Mutating a minibinder against a MerR family regulator

An arginine on a helix, with a methionine and a tyrosine nearby, marks the binding site on this target, a MerR family transcriptional regulator from Burkholderiales. All structures and binding effects described here are inferred by computation, not observed.

Target sequence: MRIGELARRTGVSERMLRYYENEGLLNPRRTDSGYREYGSDEVDAAQRIRTLSAAGLKISSIRLLLPCVLGEKPVFHPCVEARALLRGEVEKLDVRLRELSETREVVARLLNAVDTNETLAL

Starting 66-residue minibinder: QQQQQQFLSRFGSSDREKFEELFDDFSEAGVDDEDYESLLRFWFEEEDIDDEELYEEFLEVMRAFQ

This is the structural model for those sequences.
């Protein structure tokens, strides 16, 4: 498929797809006419990149993780490093979840106070 | 965002649309300064823009929103 269809299927802009190729995250073949040709492997890679980016991972982190997420076995880049990076990201998210939960509890207590006071006033 | 709109007002409507697309792409690339510079350099190369002063202005605008 061409870059336009890949962009529609994955929700990644055409410019970002070219950027990911420039950064070595995508490696599409070229046709005899010089057009980029994408297969199912590139669809999977682009979807994984989007998922990791949406989770807040930087391009450098995605570059490290991507071979392991796709089930590849890099020779000089063992997936134990990818596991450590992902564990760290989970820990960061756990901190954010706790902070958000604390904020939710504050708002919930204020809501209950308003509801109780309105009820008593009536 | 007010600085972003003031900066964009210097350009015609077709160039402004391109720069707005660039800002949208940056929201996907994360917040790291390394990612901003890398993407901006890539964008300037694709548009064949050889204007280092404009590059630095863009970079300053993008960093102001961190």
């Amino acid at each position: 498929m061409r870059i336009g269809e890949l962009a529609r299927r994955t929700g990644v802009s055409e410019r970002m797809l070219r950027y990911y190729e420039n950064e070595g995250l995508l490696n599409p073949r070229r046709t005899d006419s010089g057009y980029r040709e994408y297969g199912s492997d590139e669809v999977d890679a682009a979807q994984r990149i989007r998922t990791l980016s949406a989770a807040g991972l930087k391009i450098s982190s995605i570059r490290l993780l991507l071979p392991c997420v796709l089930g590849e076995k890099p020779v000089f880049h063992p997936c134990v490093e990818a596991r450590a990076l992902l564990r760290g990201e989970v820990e960061k998210l756990d901190v954010r979840l706790r902070e958000l939960s604390e904020t939710r509890e504050v708002v919930a207590r204020l809501l209950n106070a308003v509801d109780t006071n309105e009820t008593l006033a009536l | 965002q007010q600085q972003q709109q003031q900066f964009l007002s210097r350009f015609g409507s077709s160039d402004r649309e391109k720069f707005e697309e660039l800002f949208d792409d940056f929201s996907e690339a994360g917040v790291d300064d390394e990612d901003y510079e890398s993407l901006l350099r890539f964008w300037f190369e694709e548009e064949d823009i050889d204007d280092e002063e404009l590059y630095e202005e863009f970079l300053e605008v993008m960093r102001a929103f961190q």

Every mutation is in the binder, and each step is compared with the current lead, initially the starting design.

1. Will Leu39Arg with Phe42Leu let the binder engage the target more strongly? No, less strongly, the prediction says. Both positions lie in helix 3, where Leu39 rests on target Met16 and Tyr19, and Phe42 covers target Arg18, Tyr19 and Asn22. The variant has no reliable placement. Putting a charge on a nonpolar patch and removing an aromatic ring could each be responsible.

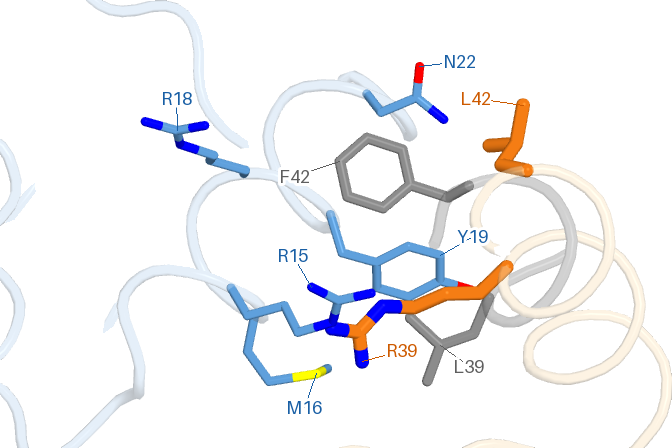
Leu39Arg and Phe42Leu near target Met16, Arg18, Tyr19 and Asn22, with old side chains gray, new ones orange and target residues blue. In every panel, a dashed line is a polar contact in that particular model; a bond that most other predictions lack is treated as absent in the text.

2. Tighter or looser predicted binding after Asp32Arg and Phe42Leu? Looser. Loop residue Asp32 lies against target Lys58, which an arginine might repel, and leucine offers target Tyr19 less surface than Phe42 does. The variant's position is uncertain, so neither explanation can be checked.

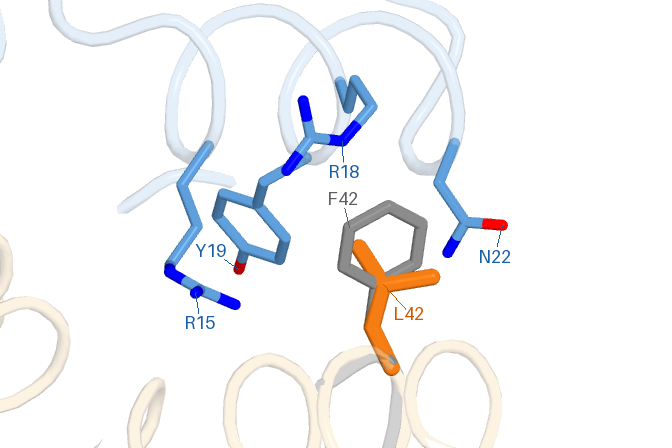
Phe42Leu beside target Arg15, Arg18, Tyr19 and Asn22.

3. True or false: the Ala29Thr, Phe42Lys variant is predicted to bind less tightly than the current lead. True, it binds less tightly in the model. Ala29, in the loop, only grazes target Met16, while lysine at 42 would replace a ring with a positive charge beside target Arg18. That looks unfavorable, though no dependable complex emerges to show it.

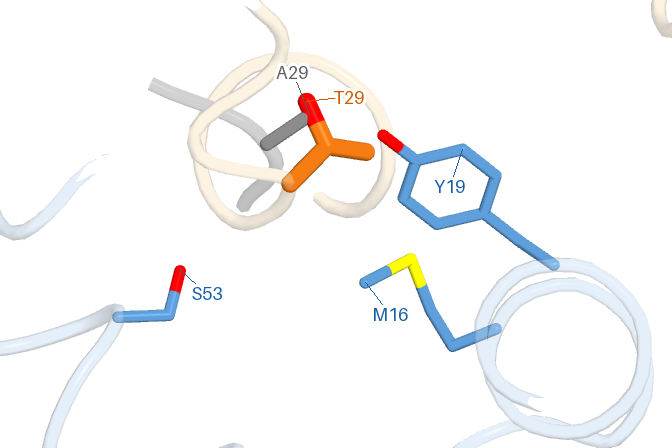
Ala29Thr near target Met16, Tyr19 and Ser53.

4. What do Ala29Met and Phe42Met do to the modelled interaction? They loosen it, and the binder again finds no convincing fit. Methionine keeps position 42 hydrophobic but lacks the flat face that meets target Tyr19. Ring shape may matter, or the larger residue at 29 may crowd target Met16.

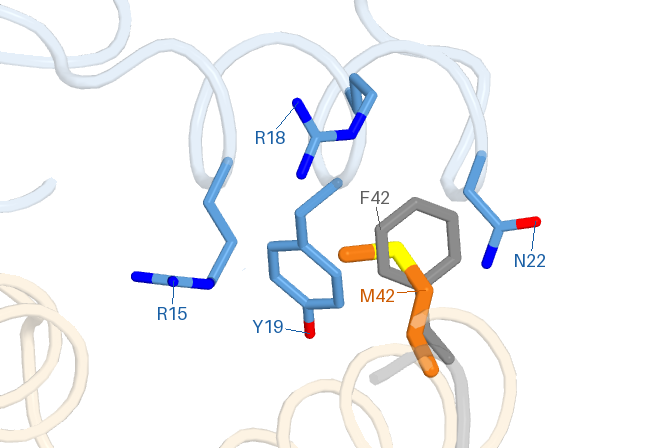
Phe42Met beside target Arg15, Arg18, Tyr19 and Asn22.

5. Is the binder expected to engage more strongly with Asp35Glu and Ser38Arg? No, about as strongly. In helix 3, Asp35 touches target Ile59 and hydrogen-bonds to its backbone, whereas Glu35 only brushes that region. Arg38 trades serine's hydrogen bond to target Tyr19 for a salt bridge with target Glu23, but approaches the like charge of target Arg63. Gains and losses seem to cancel, and the starting design remains the lead.

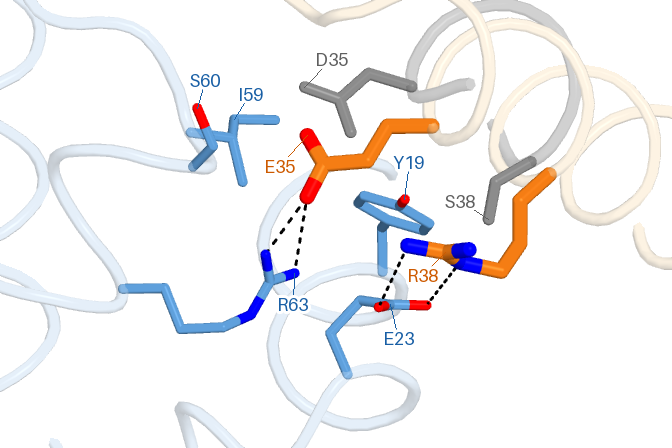
Asp35Glu and Ser38Arg near target Tyr19, Glu23, Ile59 and Arg63, with the old binder laid onto the new pose.

6. After Gly30Val and Phe58Met, is modelled binding tighter or looser? Tighter. Neither loop position 30 nor position 58 in helix 4 touches the target consistently, before or after, but the binder's Val31 now settles against target Gly56 and Lys58. The benefit looks indirect, perhaps from a stiffer loop or altered packing within the binder. This variant becomes the current lead.

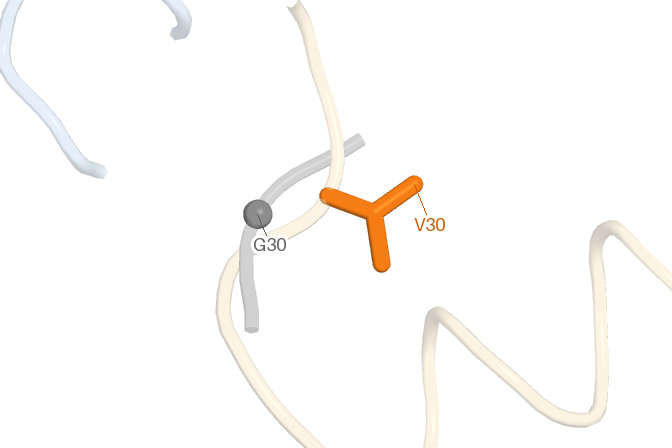
Gly30Val, with no target residue near enough to draw.

7. True or false: Leu22Met with Glu46Asp lowers predicted affinity. True. In helix 2, Met22 loses leucine's light touch on target Arg15. In helix 3, Asp46 forms salt bridges with target Arg15 and Arg18 but no longer lies along Arg18 as the longer glutamate does. The binder's Glu47 gains a bridge to Arg15 while its Asp25 loses one. The new charge pairs apparently fail to repay these losses.

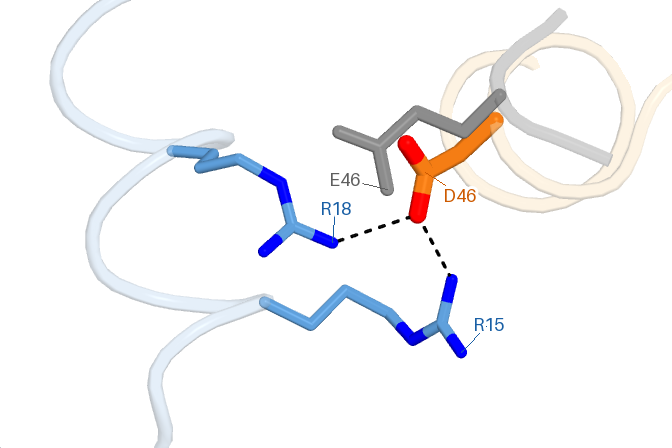
Glu46Asp beside target Arg15 and Arg18.

8. Say what Asp35Glu and Phe42Leu do to the computed interaction. They loosen it greatly. The current lead holds target Lys58 and Ile59 through Asp35, and target Arg18, Tyr19 and Asn22 through Phe42; the variant cannot be placed with confidence. Since Glu35 appears in step 5 without a net penalty, the missing ring is the likelier cause.

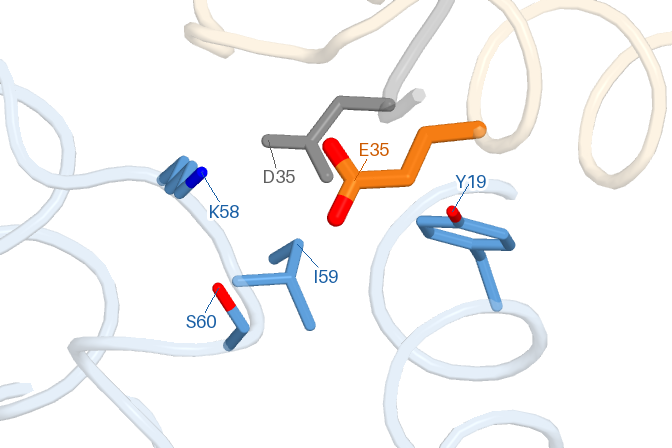
Asp35Glu near target Tyr19, Lys58, Ile59 and Ser60.

9. Will Ser38Thr and Leu39Asn give stronger predicted engagement? No, far weaker. In the current lead, Ser38 sits against target Tyr19 and hydrogen-bonds to it and to target Glu23, while Leu39 covers target Met16 and Tyr19. No trustworthy arrangement survives. Threonine's extra methyl may crowd the tyrosine, and polar asparagine is probably a poor substitute for leucine here.

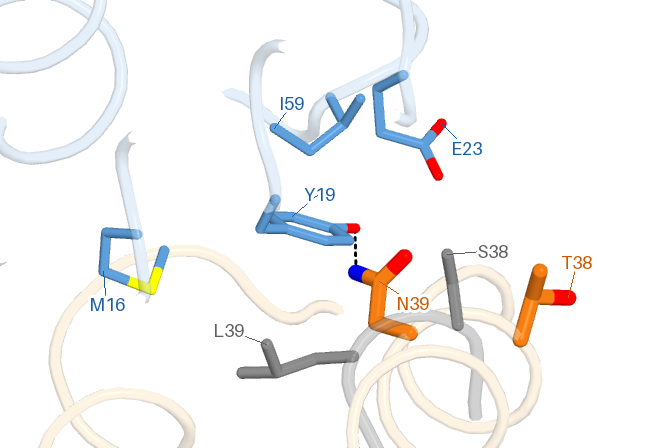
Ser38Thr and Leu39Asn near target Met16, Tyr19, Glu23 and Ile59.

10. Tighter or looser in the model after Ala29Glu and Leu39Phe? Looser. Glu29 keeps alanine's contact with target Met16 and its backbone hydrogen bond to target Ser53, adding a hydrogen bond to target Tyr20 and a salt bridge with target Arg50. Phe39 meets the same partners as leucine. However, the binder's Val31 slips off target Lys58, and its Ser38 no longer nestles against target Tyr19. The added bulk may displace these neighbors.

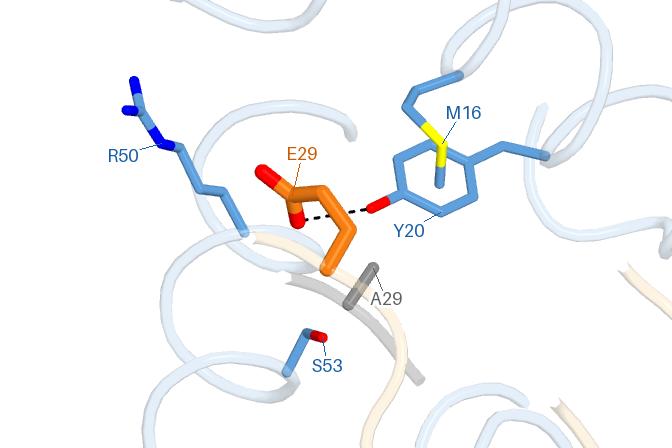
Ala29Glu among target Met16, Tyr20, Arg50 and Ser53.

11. True or false: the Asp25Ile, Phe42Val variant is computed to bind less tightly than the current lead. True, and by a wide margin. Asp25, in helix 2, hydrogen-bonds to target Ser13, pairs with target Arg15 and touches target Met16. Isoleucine can supply neither polar interaction, and valine is much smaller than the ring at 42. Either loss could explain why the binder has no well-defined position.

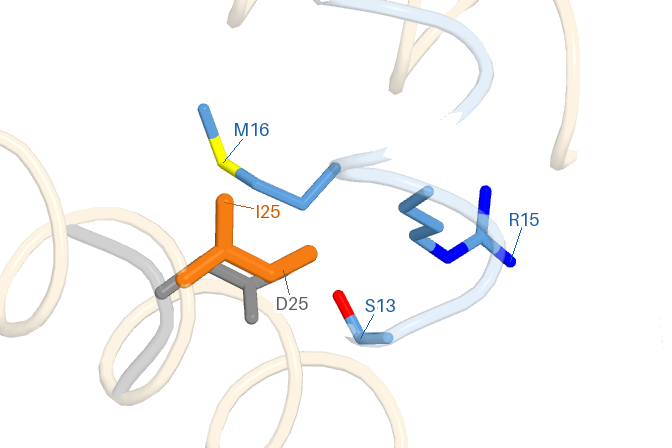
Asp25Ile beside target Ser13, Arg15 and Met16.

12. What is the predicted effect of Asp35Glu and Tyr36Met? They tighten the interaction. Like aspartate, Glu35 touches target Lys58 and Ile59 and hydrogen-bonds to the Ile59 backbone. Its helix 3 neighbor at 36 makes no lasting target contact as either residue, and the binder's Asp32 leaves target Lys58. These contacts do not explain the gain. Both mutations join the current lead.

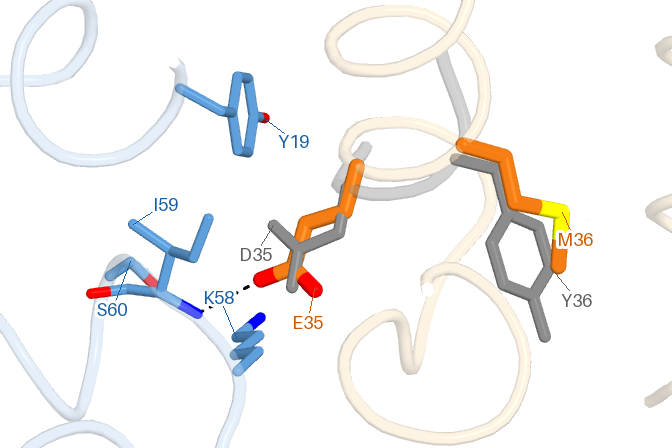
Asp35Glu near target Tyr19, Lys58, Ile59 and Ser60.

13. Will Lys18Ile and Glu28Ala strengthen modelled engagement? No, they weaken it. In helix 2, Ile18 gives up lysine's faint contact with target Arg15, while position 28 goes from skimming target Ser53 to bonding with it through the binder's backbone. Val30 reaches target Gly56 and Glu35 bonds to the backbone of target Ser60, but Val31 leaves target Gly56 and Lys58, and Glu35 also leaves Lys58. The rearrangement appears to cost more than it returns.

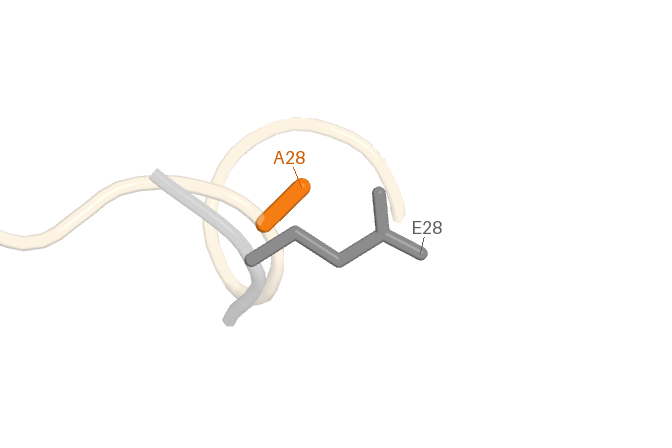
Glu28Ala, with no target residue close enough to show.

14. Tighter or looser expected binding after Glu35Lys and Glu46Arg? Much looser, with no credible docking. Glu35 lies against target Lys58 and accepts a hydrogen bond from the backbone of target Ile59, and Glu46 pairs with target Arg18. Both reversals bring positive charge to positive neighbors, so repulsion is a reasonable inference, though the two effects cannot be separated.

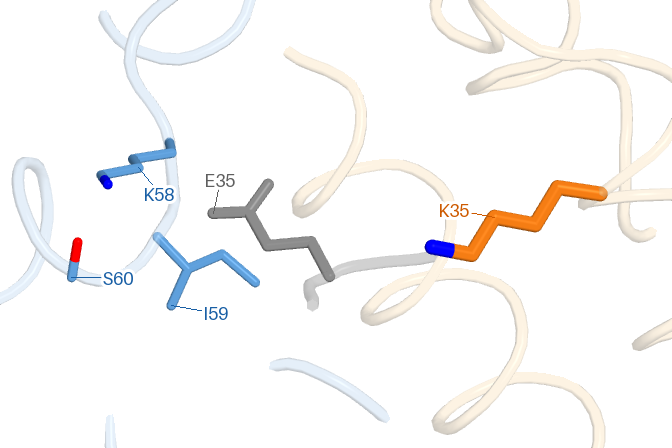
Glu35Lys near target Lys58, Ile59 and Ser60, with the variant laid onto the earlier design's pose.

15. True or false: Ala29Val with Leu39Phe is predicted to bind less tightly than the current lead. True. Alanine sits snugly on target Met16, whereas Val29 only skims it and several nearby residues. Phe39 still meets target Met16 and Tyr19. Val30 takes over target Gly56 and Lys58 from Val31 and adds target Leu57, but Glu35 loses its hydrogen bond to target Ile59. As in step 10, enlarging positions 29 and 39 together seems to disturb the fit.

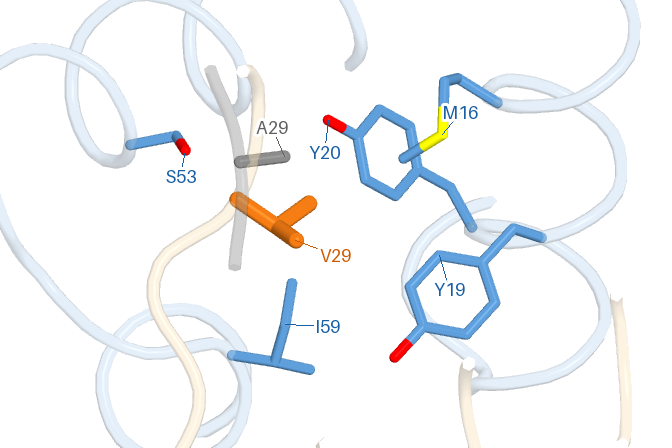
Ala29Val among target Met16, Tyr19, Tyr20, Ser53 and Ile59.

16. Say what Lys18Ile and Trp43Met do to the modelled interaction. They tighten it. Ile18 again makes no persistent contact, and Met43, in helix 3, rests on target Arg15 as tryptophan does. Asp25 now also presses against Arg15, and Glu28 hydrogen-bonds to the side chain and backbone of target Ser13, although Val31 leaves target Gly56 and Lys58, and Glu35 leaves Lys58. A slimmer residue at 43 may let helix 2 settle closer, but its effect is not isolated. This variant becomes the current lead.

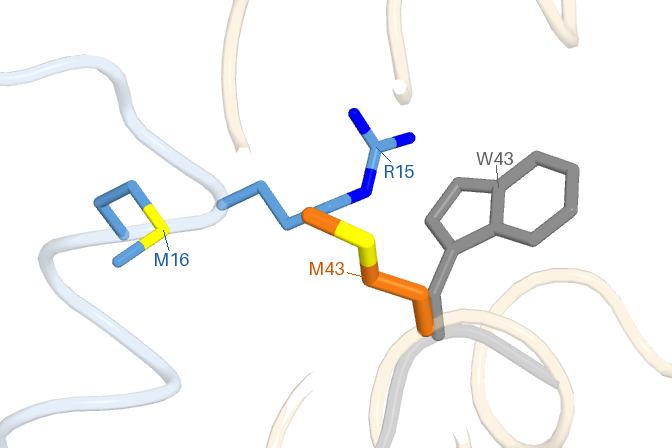
Trp43Met beside target Arg15 and Met16.

The best design overall carries Lys18Ile, Gly30Val, Asp35Glu, Tyr36Met, Trp43Met and Phe58Met. Its interface is modelled with confidence, and it is predicted to bind far better than the starting design.

Final sequence: QQQQQQFLSRFGSSDREIFEELFDDFSEAVVDDEEMESLLRFMFEEEDIDDEELYEEMLEVMRAFQ

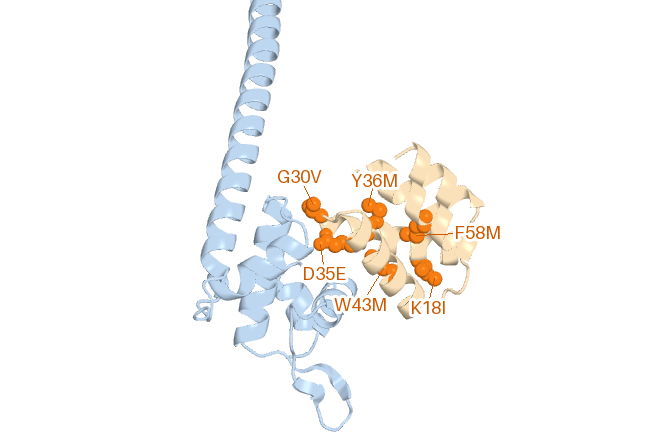
The final complex, with the target pale blue, the binder pale orange and side chains that differ from the start as orange spheres.

The predictions favor acidic binder residues around the target's arginines: Glu21, Asp25, Glu46 and Glu47 at Arg15, with Glu46 also reaching Arg18. Nonpolar Leu22 and Met43 lie against Arg15, while Asp25 and Glu28 hydrogen-bond to target Ser13.

Over target Met16 and Tyr19, they favor leucine at 39, phenylalanine at 42 and a small hydrogen-bonding serine at 38. Every variant lacking Phe42 loses its reliable placement, though each carries a second mutation. Along the target's Gly56 to Ser60 stretch, they favor small Ala29, nonpolar Val30 and Val31, a backbone hydrogen bond from Val30 to Ile59, Asp32 opposite Lys58, and an acid at 35.

Allowing for the pairing of mutations, the predictions argue against positive charge at 32, 35 or 46, polar residues at 39, added bulk at 29 and 39, and giving up Asp25 or the ring at 42. Extra salt bridges are not enough when the surrounding close contacts suffer.